User: The target is a DUF6941 family protein from Staphylococcaceae.

Target sequence: MTKVKFIFCDNVEVIESLNHNVQYQITNPIEFIRLKTIPTYFSISMLIVLKDLLNKEETQLTLKIKNPNNVDIYDSGRNPIKPIPSNETFNVNVDLKNLFFDVVGDYKVQLFLDDNLTGEDYFTVLNE

Starting minibinder sequence: MKKEKKEYTEYDEDGNIKAEVTLKIEESENRKEKEYEYKLPDGRTLYITVILERLPGGKSILSIDTENDLN

Predicted starting complex, target first:
């Protein structure tokens, strides 16, 4: 069963050393987004880590974000990924500039593989 | 190295225009990049760039960069 982890943050950078080790630099991990006004636009990043991805052929990946009223505020569309060896993690770096936040509450972040919901998490938007 | 450009109209379930889309695709041995430009009915433009790449160490990553143009 594929395991999915979400790390919400201000920025994710991929750093690869000369010996080909891959590292991820995460700037300011986020549990809450505090906004003075709503509705407004605000930017968020995330690193998504998939473990035990058992795909023998091309798989379609979709990322969606829903506001607290279950309304889609983001849809990446379907994007193909090539088969990943079973002993490897697969990482998705996501940068969302000027995402529209219209309601206070928990925003659901959903990852789909071949249109099947495979992982879900949330971050919380608060009005200060 | 392959380069493609596609332009099309995306419709919702009711047959209304959802977006005018320009898709640019660049593909090489270790990298495939898709750049979507969605021109929305309200005048906004949404940019989505999706990159699947194999790094020199052999690990593959997917990057999704989205920018909502507020102009």
């Amino acid at each position: 069963m594929t395991k999915v982890k979400f790390i919400f943050c201000d920025n994710v950078e991929v750093i690869e050393s000369l010996n080909h080790n891959v590292q991820y630099q995460i700037t300011n991990p986020i549990e809450f987004i505090r906004l003075k006004t709503i509705p407004t636009y605000f930017s968020i990043s995330m690193l998504i880590v998939l473990k035990d991805l058992l795909n023998k052929e091309e798989t379609q990946l979709t990322l969606k974000i829903k506001n607290p009223n279950n309304v889609d505020i983001y849809d990446s569309g379907r994007n193909p990924i090539k088969p990943i060896p079973s002993n490897e993690t697969f990482n998705v770096n996501v940068d969302l500039k000027n995402l529209f936040f219209d309601v206070v509450g928990d925003y659901k972040v959903q990852l789909f593989l071949d249109d099947n919901l495979t992982g879900e998490d949330y971050f919380t938007v608060l009005n200060e | 190295m392959k380069k493609e450009k596609k332009e099309y109209t995306e419709y919702d379930e009711d047959g209304n225009i959802k977006a005018e889309v320009t898709l640019k695709i660049e593909e090489s041995e270790n990298r495939k990049e898709k750049e979507y430009e969605y021109k929305l009915p309200d005048g906004r433009t949404l940019y989505i760039t999706v990159i699947l790449e194999r790094l020199p160490g052999g690990k593959s990553i997917l990057s999704i960069d989205t920018e909502n143009d507020l102009n």

Model: The structures here are computed, so every effect on binding is a prediction rather than a measurement.

User: What does the edit L70S do to the binder?

Model: Predicted affinity decreases. L70 sits in a loop near the binder's C-terminus and rests against the target's Y41 and N98. Serine is small and polar, so it probably cannot cover the tyrosine ring as leucine does. The variant has no reliable pose in which to check this.

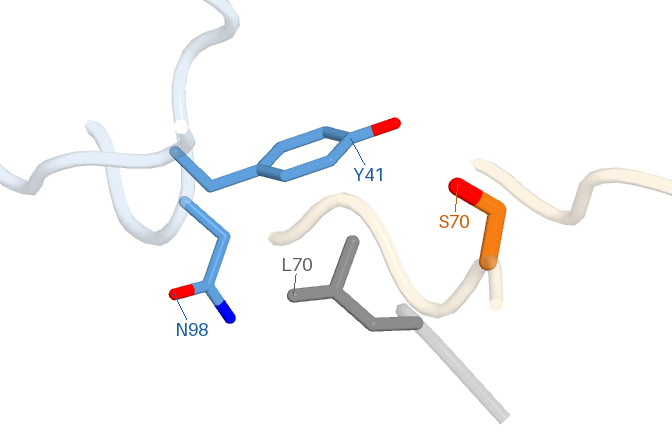
L70S near the target's Y41 and N98, with the old side chain gray, the new one orange and target residues blue. Throughout, dashed lines are the polar contacts of just the one model drawn; only those that persist from model to model count as bonds in the text.

User: And L70W at the same position?

Model: It ranks far lower than the starting design, and the model cannot place it with confidence. Tryptophan offers plenty of nonpolar surface, but its rigid double ring may not fit where leucine meets the target's Y41 and N98.

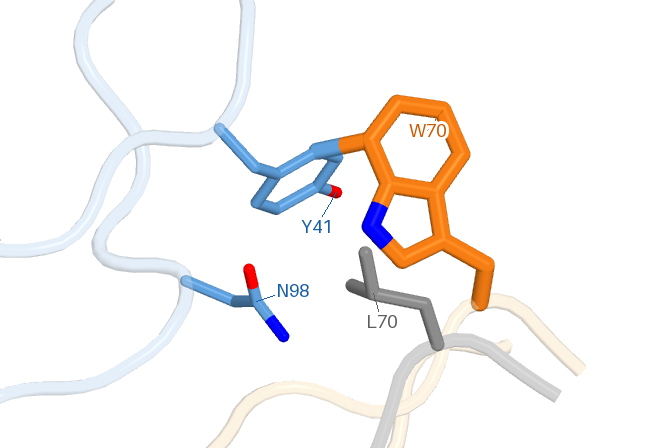
L70W beside the target's Y41 and N98.

User: How about L70F?

Model: This is a much poorer predicted binder than the start, again with no dependable pose. With serine and both aromatics falling short, the spot by the target's Y41 seems to suit leucine's size and shape, and hydrophobicity alone is not enough. L70 stays.

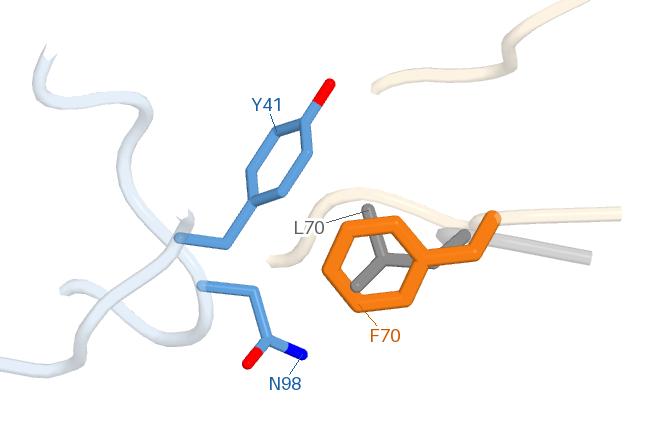
L70F with the target's Y41 and N98.

User: What happens with I61Y, in the binder's fifth strand?

Model: The modelled interaction gets much weaker. The binder's I61 lies against the target's V14, within the strand that pairs with the target's sheet. A large tyrosine with a polar tip might crowd that junction, though the variant's placement is too uncertain to show a clash.

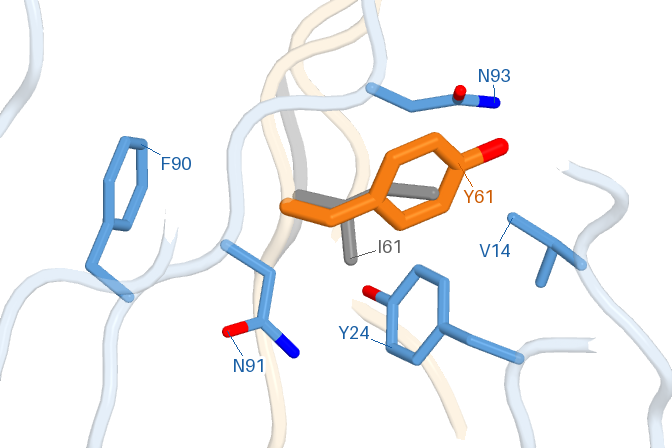
I61Y among the target's V14, Y24, F90, N91 and N93.

User: What about D65G, further along that strand?

Model: By the model, it is far less likely to bind, and no trustworthy pose emerges. The binder's D65 is close to the target's D95, and glycine removes that pairing of negative charges. But glycine also favors strands poorly, so it may loosen the backbone between the binder's I64 and T66, both hydrogen-bonded to the target.

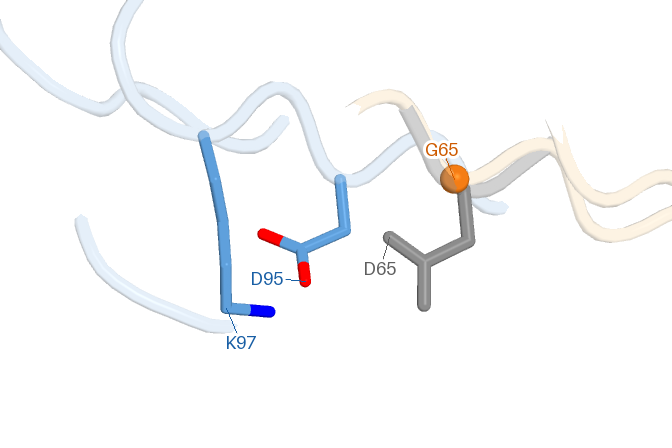
D65G near the target's D95 and K97.

User: How does E67A fare?

Model: It ranks lower, so the starting design remains the current lead. The binder's E67 lies along the target's K97. Alanine gives up most of that side chain and its negative charge beside a lysine. Either loss could matter, but the new pose is too doubtful to tell.

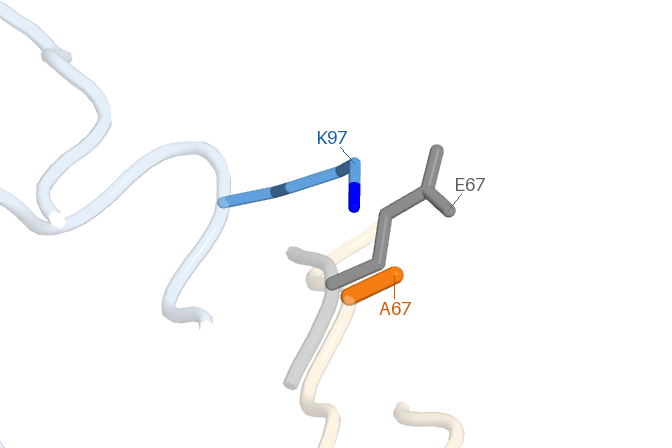
E67A next to the target's K97.

User: What does L55Y do in the fourth strand?

Model: Predicted affinity increases, and this variant becomes the current lead. The binder's L55 contacts the target's V22, whereas Y55 reaches both V22 and V14. The broad ring plausibly covers more of this nonpolar patch. Elsewhere, the binder's I64 gains contact with the target's S76.

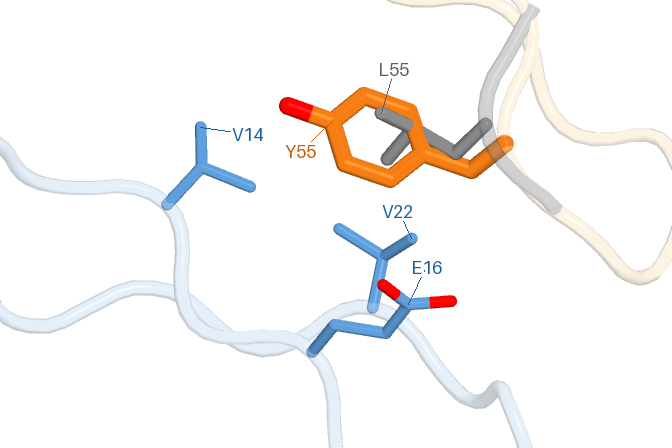
L55Y with the target's V14, E16 and V22.

User: And adding S60V, in the fifth strand?

Model: The modelled interaction gets stronger, so V60 joins Y55 in the current lead. Serine only grazes the target's F90. Valine nestles against I84 and F90 and forms backbone hydrogen bonds with T89 and N91, while the binder's K59 picks up the target's V22. Being nonpolar and branched close to the backbone, valine probably both fills the site and steadies the strand pairing.

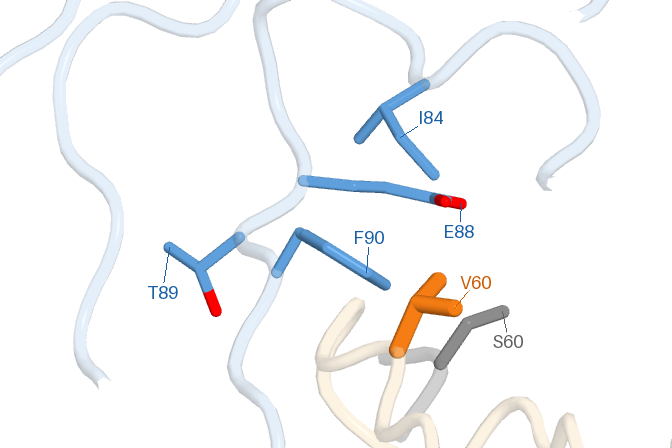
S60V among the target's I84, E88, T89 and F90.

User: What comes of I48K, in the fourth strand?

Model: It is a better predicted binder, and K48 is carried into the current lead. Isoleucine here has no lasting contact with the target. Lysine is longer and ends in a hydrogen-bond donor, which reaches the backbone of the target's S76. That added polar link is the likely source of the gain.

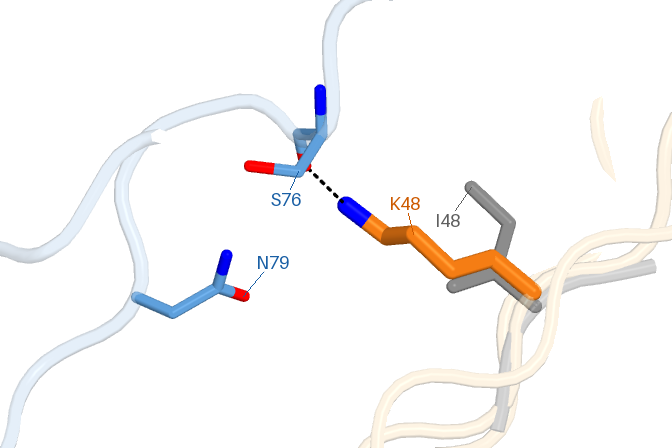
I48K near the target's S76 and N79.

User: What about D65S?

Model: It ranks about level with the current lead and is not kept. Serine removes the like-charge pairing with the target's D95 and only brushes that residue. The repulsion therefore seems to cost little, and the drop with glycine more likely reflects backbone flexibility than loss of the acid.

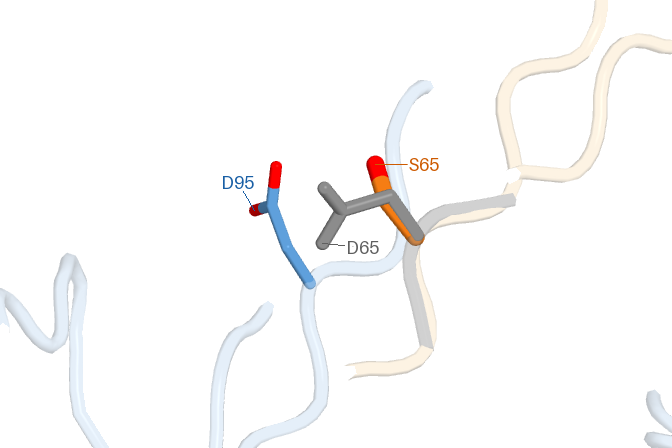
D65S beside the target's D95.

User: How does the loop edit P56G turn out?

Model: Predicted affinity decreases sharply, and the model finds no convincing pose. In the current lead, P56 makes only glancing contact with the target's E16, H20 and V22, which hardly explains so large a drop. Proline's rigidity may shape the turn between the binder's fourth and fifth strands, which glycine would leave floppy.

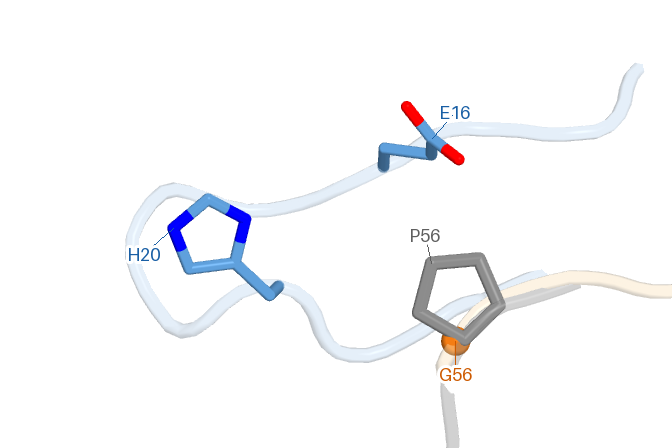
P56G near the target's E16 and H20, with the variant laid onto the earlier design's pose.

User: And R54K, in the fourth strand?

Model: The modelled interaction is essentially unchanged. Arginine forms a salt bridge with the target's E88, and so does lysine. Either long, positive side chain appears to serve, and the current lead keeps R54.

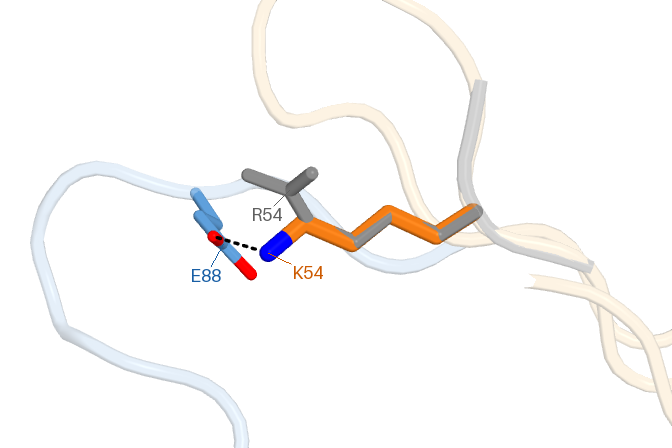
R54K with the target's E88.

User: What does E37V do in the third strand?

Model: It is about as likely to bind, by the model. Neither glutamate nor valine at this binder position holds a contact with the target, so the change in charge and shape has no partner to act on. E37 stays.

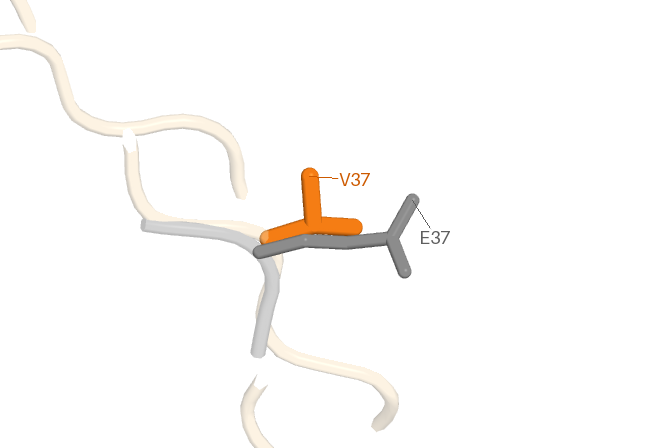
E37V, with no target residue close enough to be drawn.

User: What about I64R, in the fifth strand?

Model: This variant ranks far below the current lead, and it adopts a different pose. I64 makes backbone hydrogen bonds with the target's N93 and D95. R64 keeps the link to D95 and touches L96, but loses N93. A long, charged side chain may be hard to accommodate here without disturbing the strand pairing.

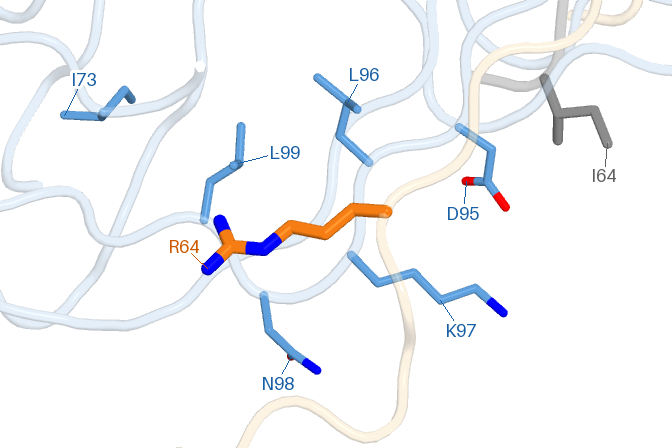
I64R near the target's D95, L96, K97 and N98, with the old binder laid onto the new pose.

User: And L52I, in the fourth strand?

Model: Predicted affinity holds about steady, and the edit is left out. In the current lead, L52 leans on the target's I81, and isoleucine does the same. This nonpolar contact seems indifferent to where the side chain branches.

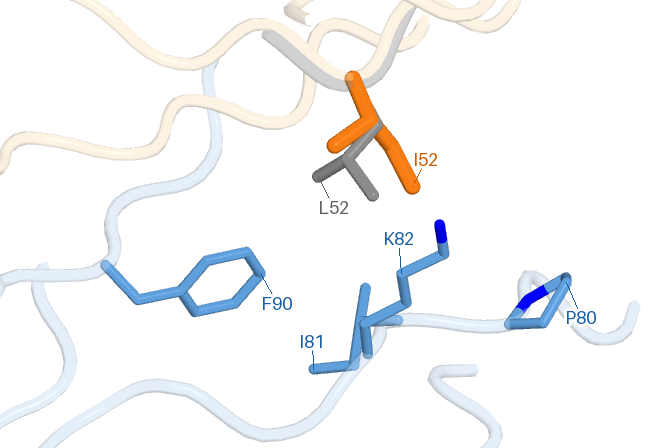
L52I beside the target's P80, I81, K82 and F90.

User: How does I64Q compare?

Model: It is a far poorer predicted binder than the current lead, with no well-defined pose. Glutamine is neutral, so charge alone cannot explain the losses at binder position 64. Both replacements are polar and lack isoleucine's branching near the backbone, which suggests that a nonpolar, strand-favoring residue supports the pairing with the target's N93 and D95.

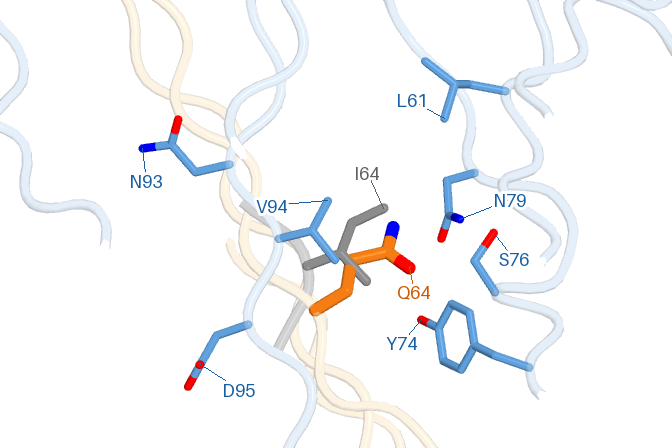
I64Q among the target's Y74, S76, N93, V94 and D95, with the variant laid onto the earlier design's pose.

User: What happens with L52M?

Model: The ranking hardly moves, so L52 stays. Methionine preserves the contact with the target's I81, and the binder's I64 gains one with the target's V92, to no evident benefit. Position 52 appears to accept a range of medium-sized nonpolar side chains.

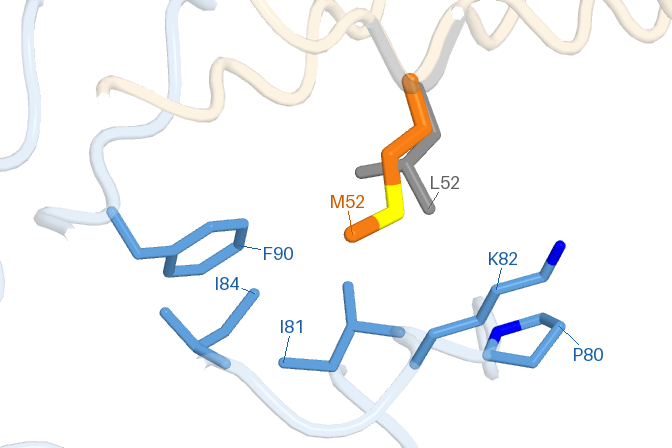
L52M near the target's P80, I81, I84 and F90.

User: And L62M, in the fifth strand?

Model: The modelled interaction is about as strong as before, and the edit is not adopted. Leucine sits against the target's L61, F90 and V92. Methionine trades L61 for N79 but retains F90, V92 and the backbone hydrogen bonds to N91 and N93. The binder's I64 also meets V92. Keeping the main nonpolar contacts and the pairing probably explains the tie.

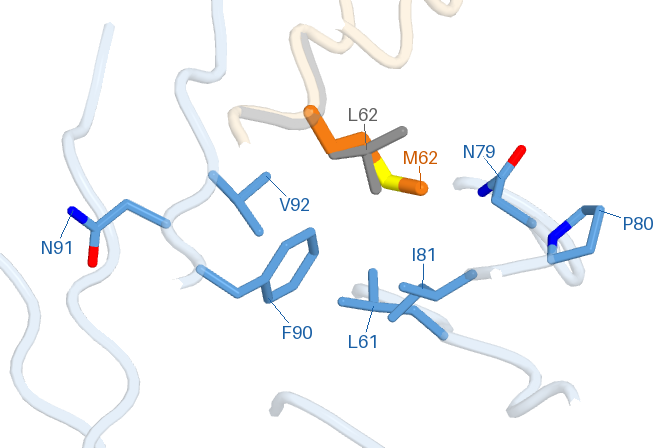
L62M among the target's L61, N79, F90 and V92.

User: What does I61L do in the binder?

Model: Predicted affinity is much the same, so I61 remains. Isoleucine contacts the target's V14 and Y24, and leucine adds N91 and V92, while the binder's Y55 loses V14. Those changes may offset each other. Set beside the tyrosine result, this suggests that the site prefers a compact aliphatic side chain.

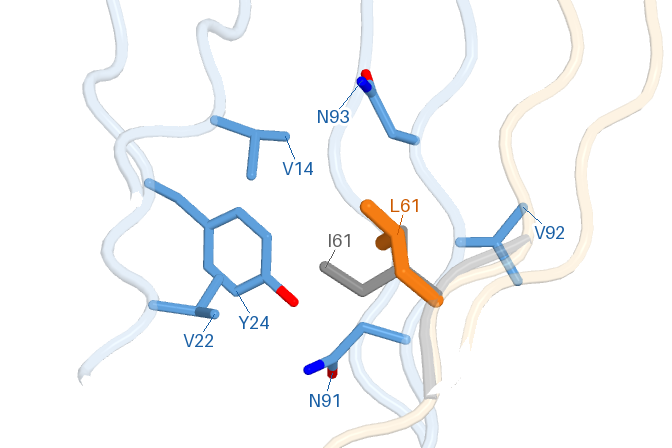
I61L with the target's V14, Y24, N91 and V92.

User: Which design is best overall?

Model: The current lead, carrying L55Y, S60V and I48K. It ranks far higher than the start, and its interface is predicted with confidence.

Its sequence is: MKKEKKEYTEYDEDGNIKAEVTLKIEESENRKEKEYEYKLPDGRTLYKTVILERYPGGKVILSIDTENDLN

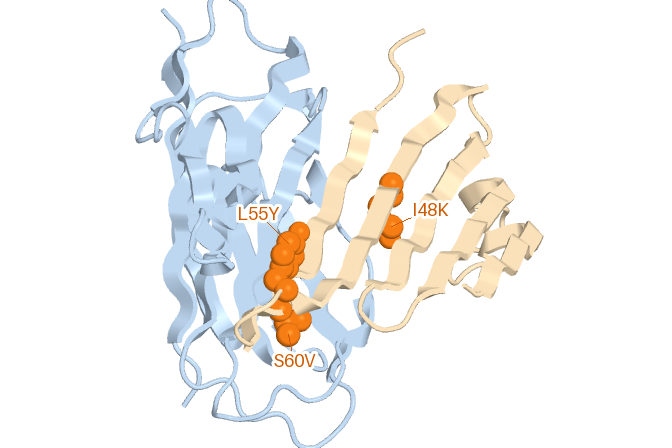
The whole final complex, with the target pale blue, the binder pale orange and side chains that differ from the start as orange spheres.

User: What does this target want from a binder?

Model: The predictions favor a binder that extends the target's sheet. Binder residues G58, V60, L62, I64, T66 and N68 make backbone hydrogen bonds along the target's T89 to N98. T66 also hydrogen-bonds to the target's Y74, though no variant tests it.

Along that strand, the model favors nonpolar side chains of moderate size: valine at 60 against the target's I84 and F90, isoleucine or leucine at 61 against V14 and Y24, leucine or methionine at 62 against F90 and V92, and isoleucine at 64. Further on, it prefers glutamate at 67 beside the target's K97 and leucine at 70 against Y41 and N98.

On the binder's neighboring strand, the predictions favor tyrosine at 55 over the target's V14 and V22, and lysine at 48 reaching the backbone of S76. Arginine or lysine at 54 pairs with the target's E88, and leucine, isoleucine or methionine at 52 covers I81.

The predictions argue against glycine at binder positions 56 and 65, long polar side chains at 64, tyrosine at 61, alanine at 67, and serine or aromatics at 70. An aromatic ring thus helps in the model at 55 but hurts at 61 and 70, so added bulk is favored only where the target appears to have room for it.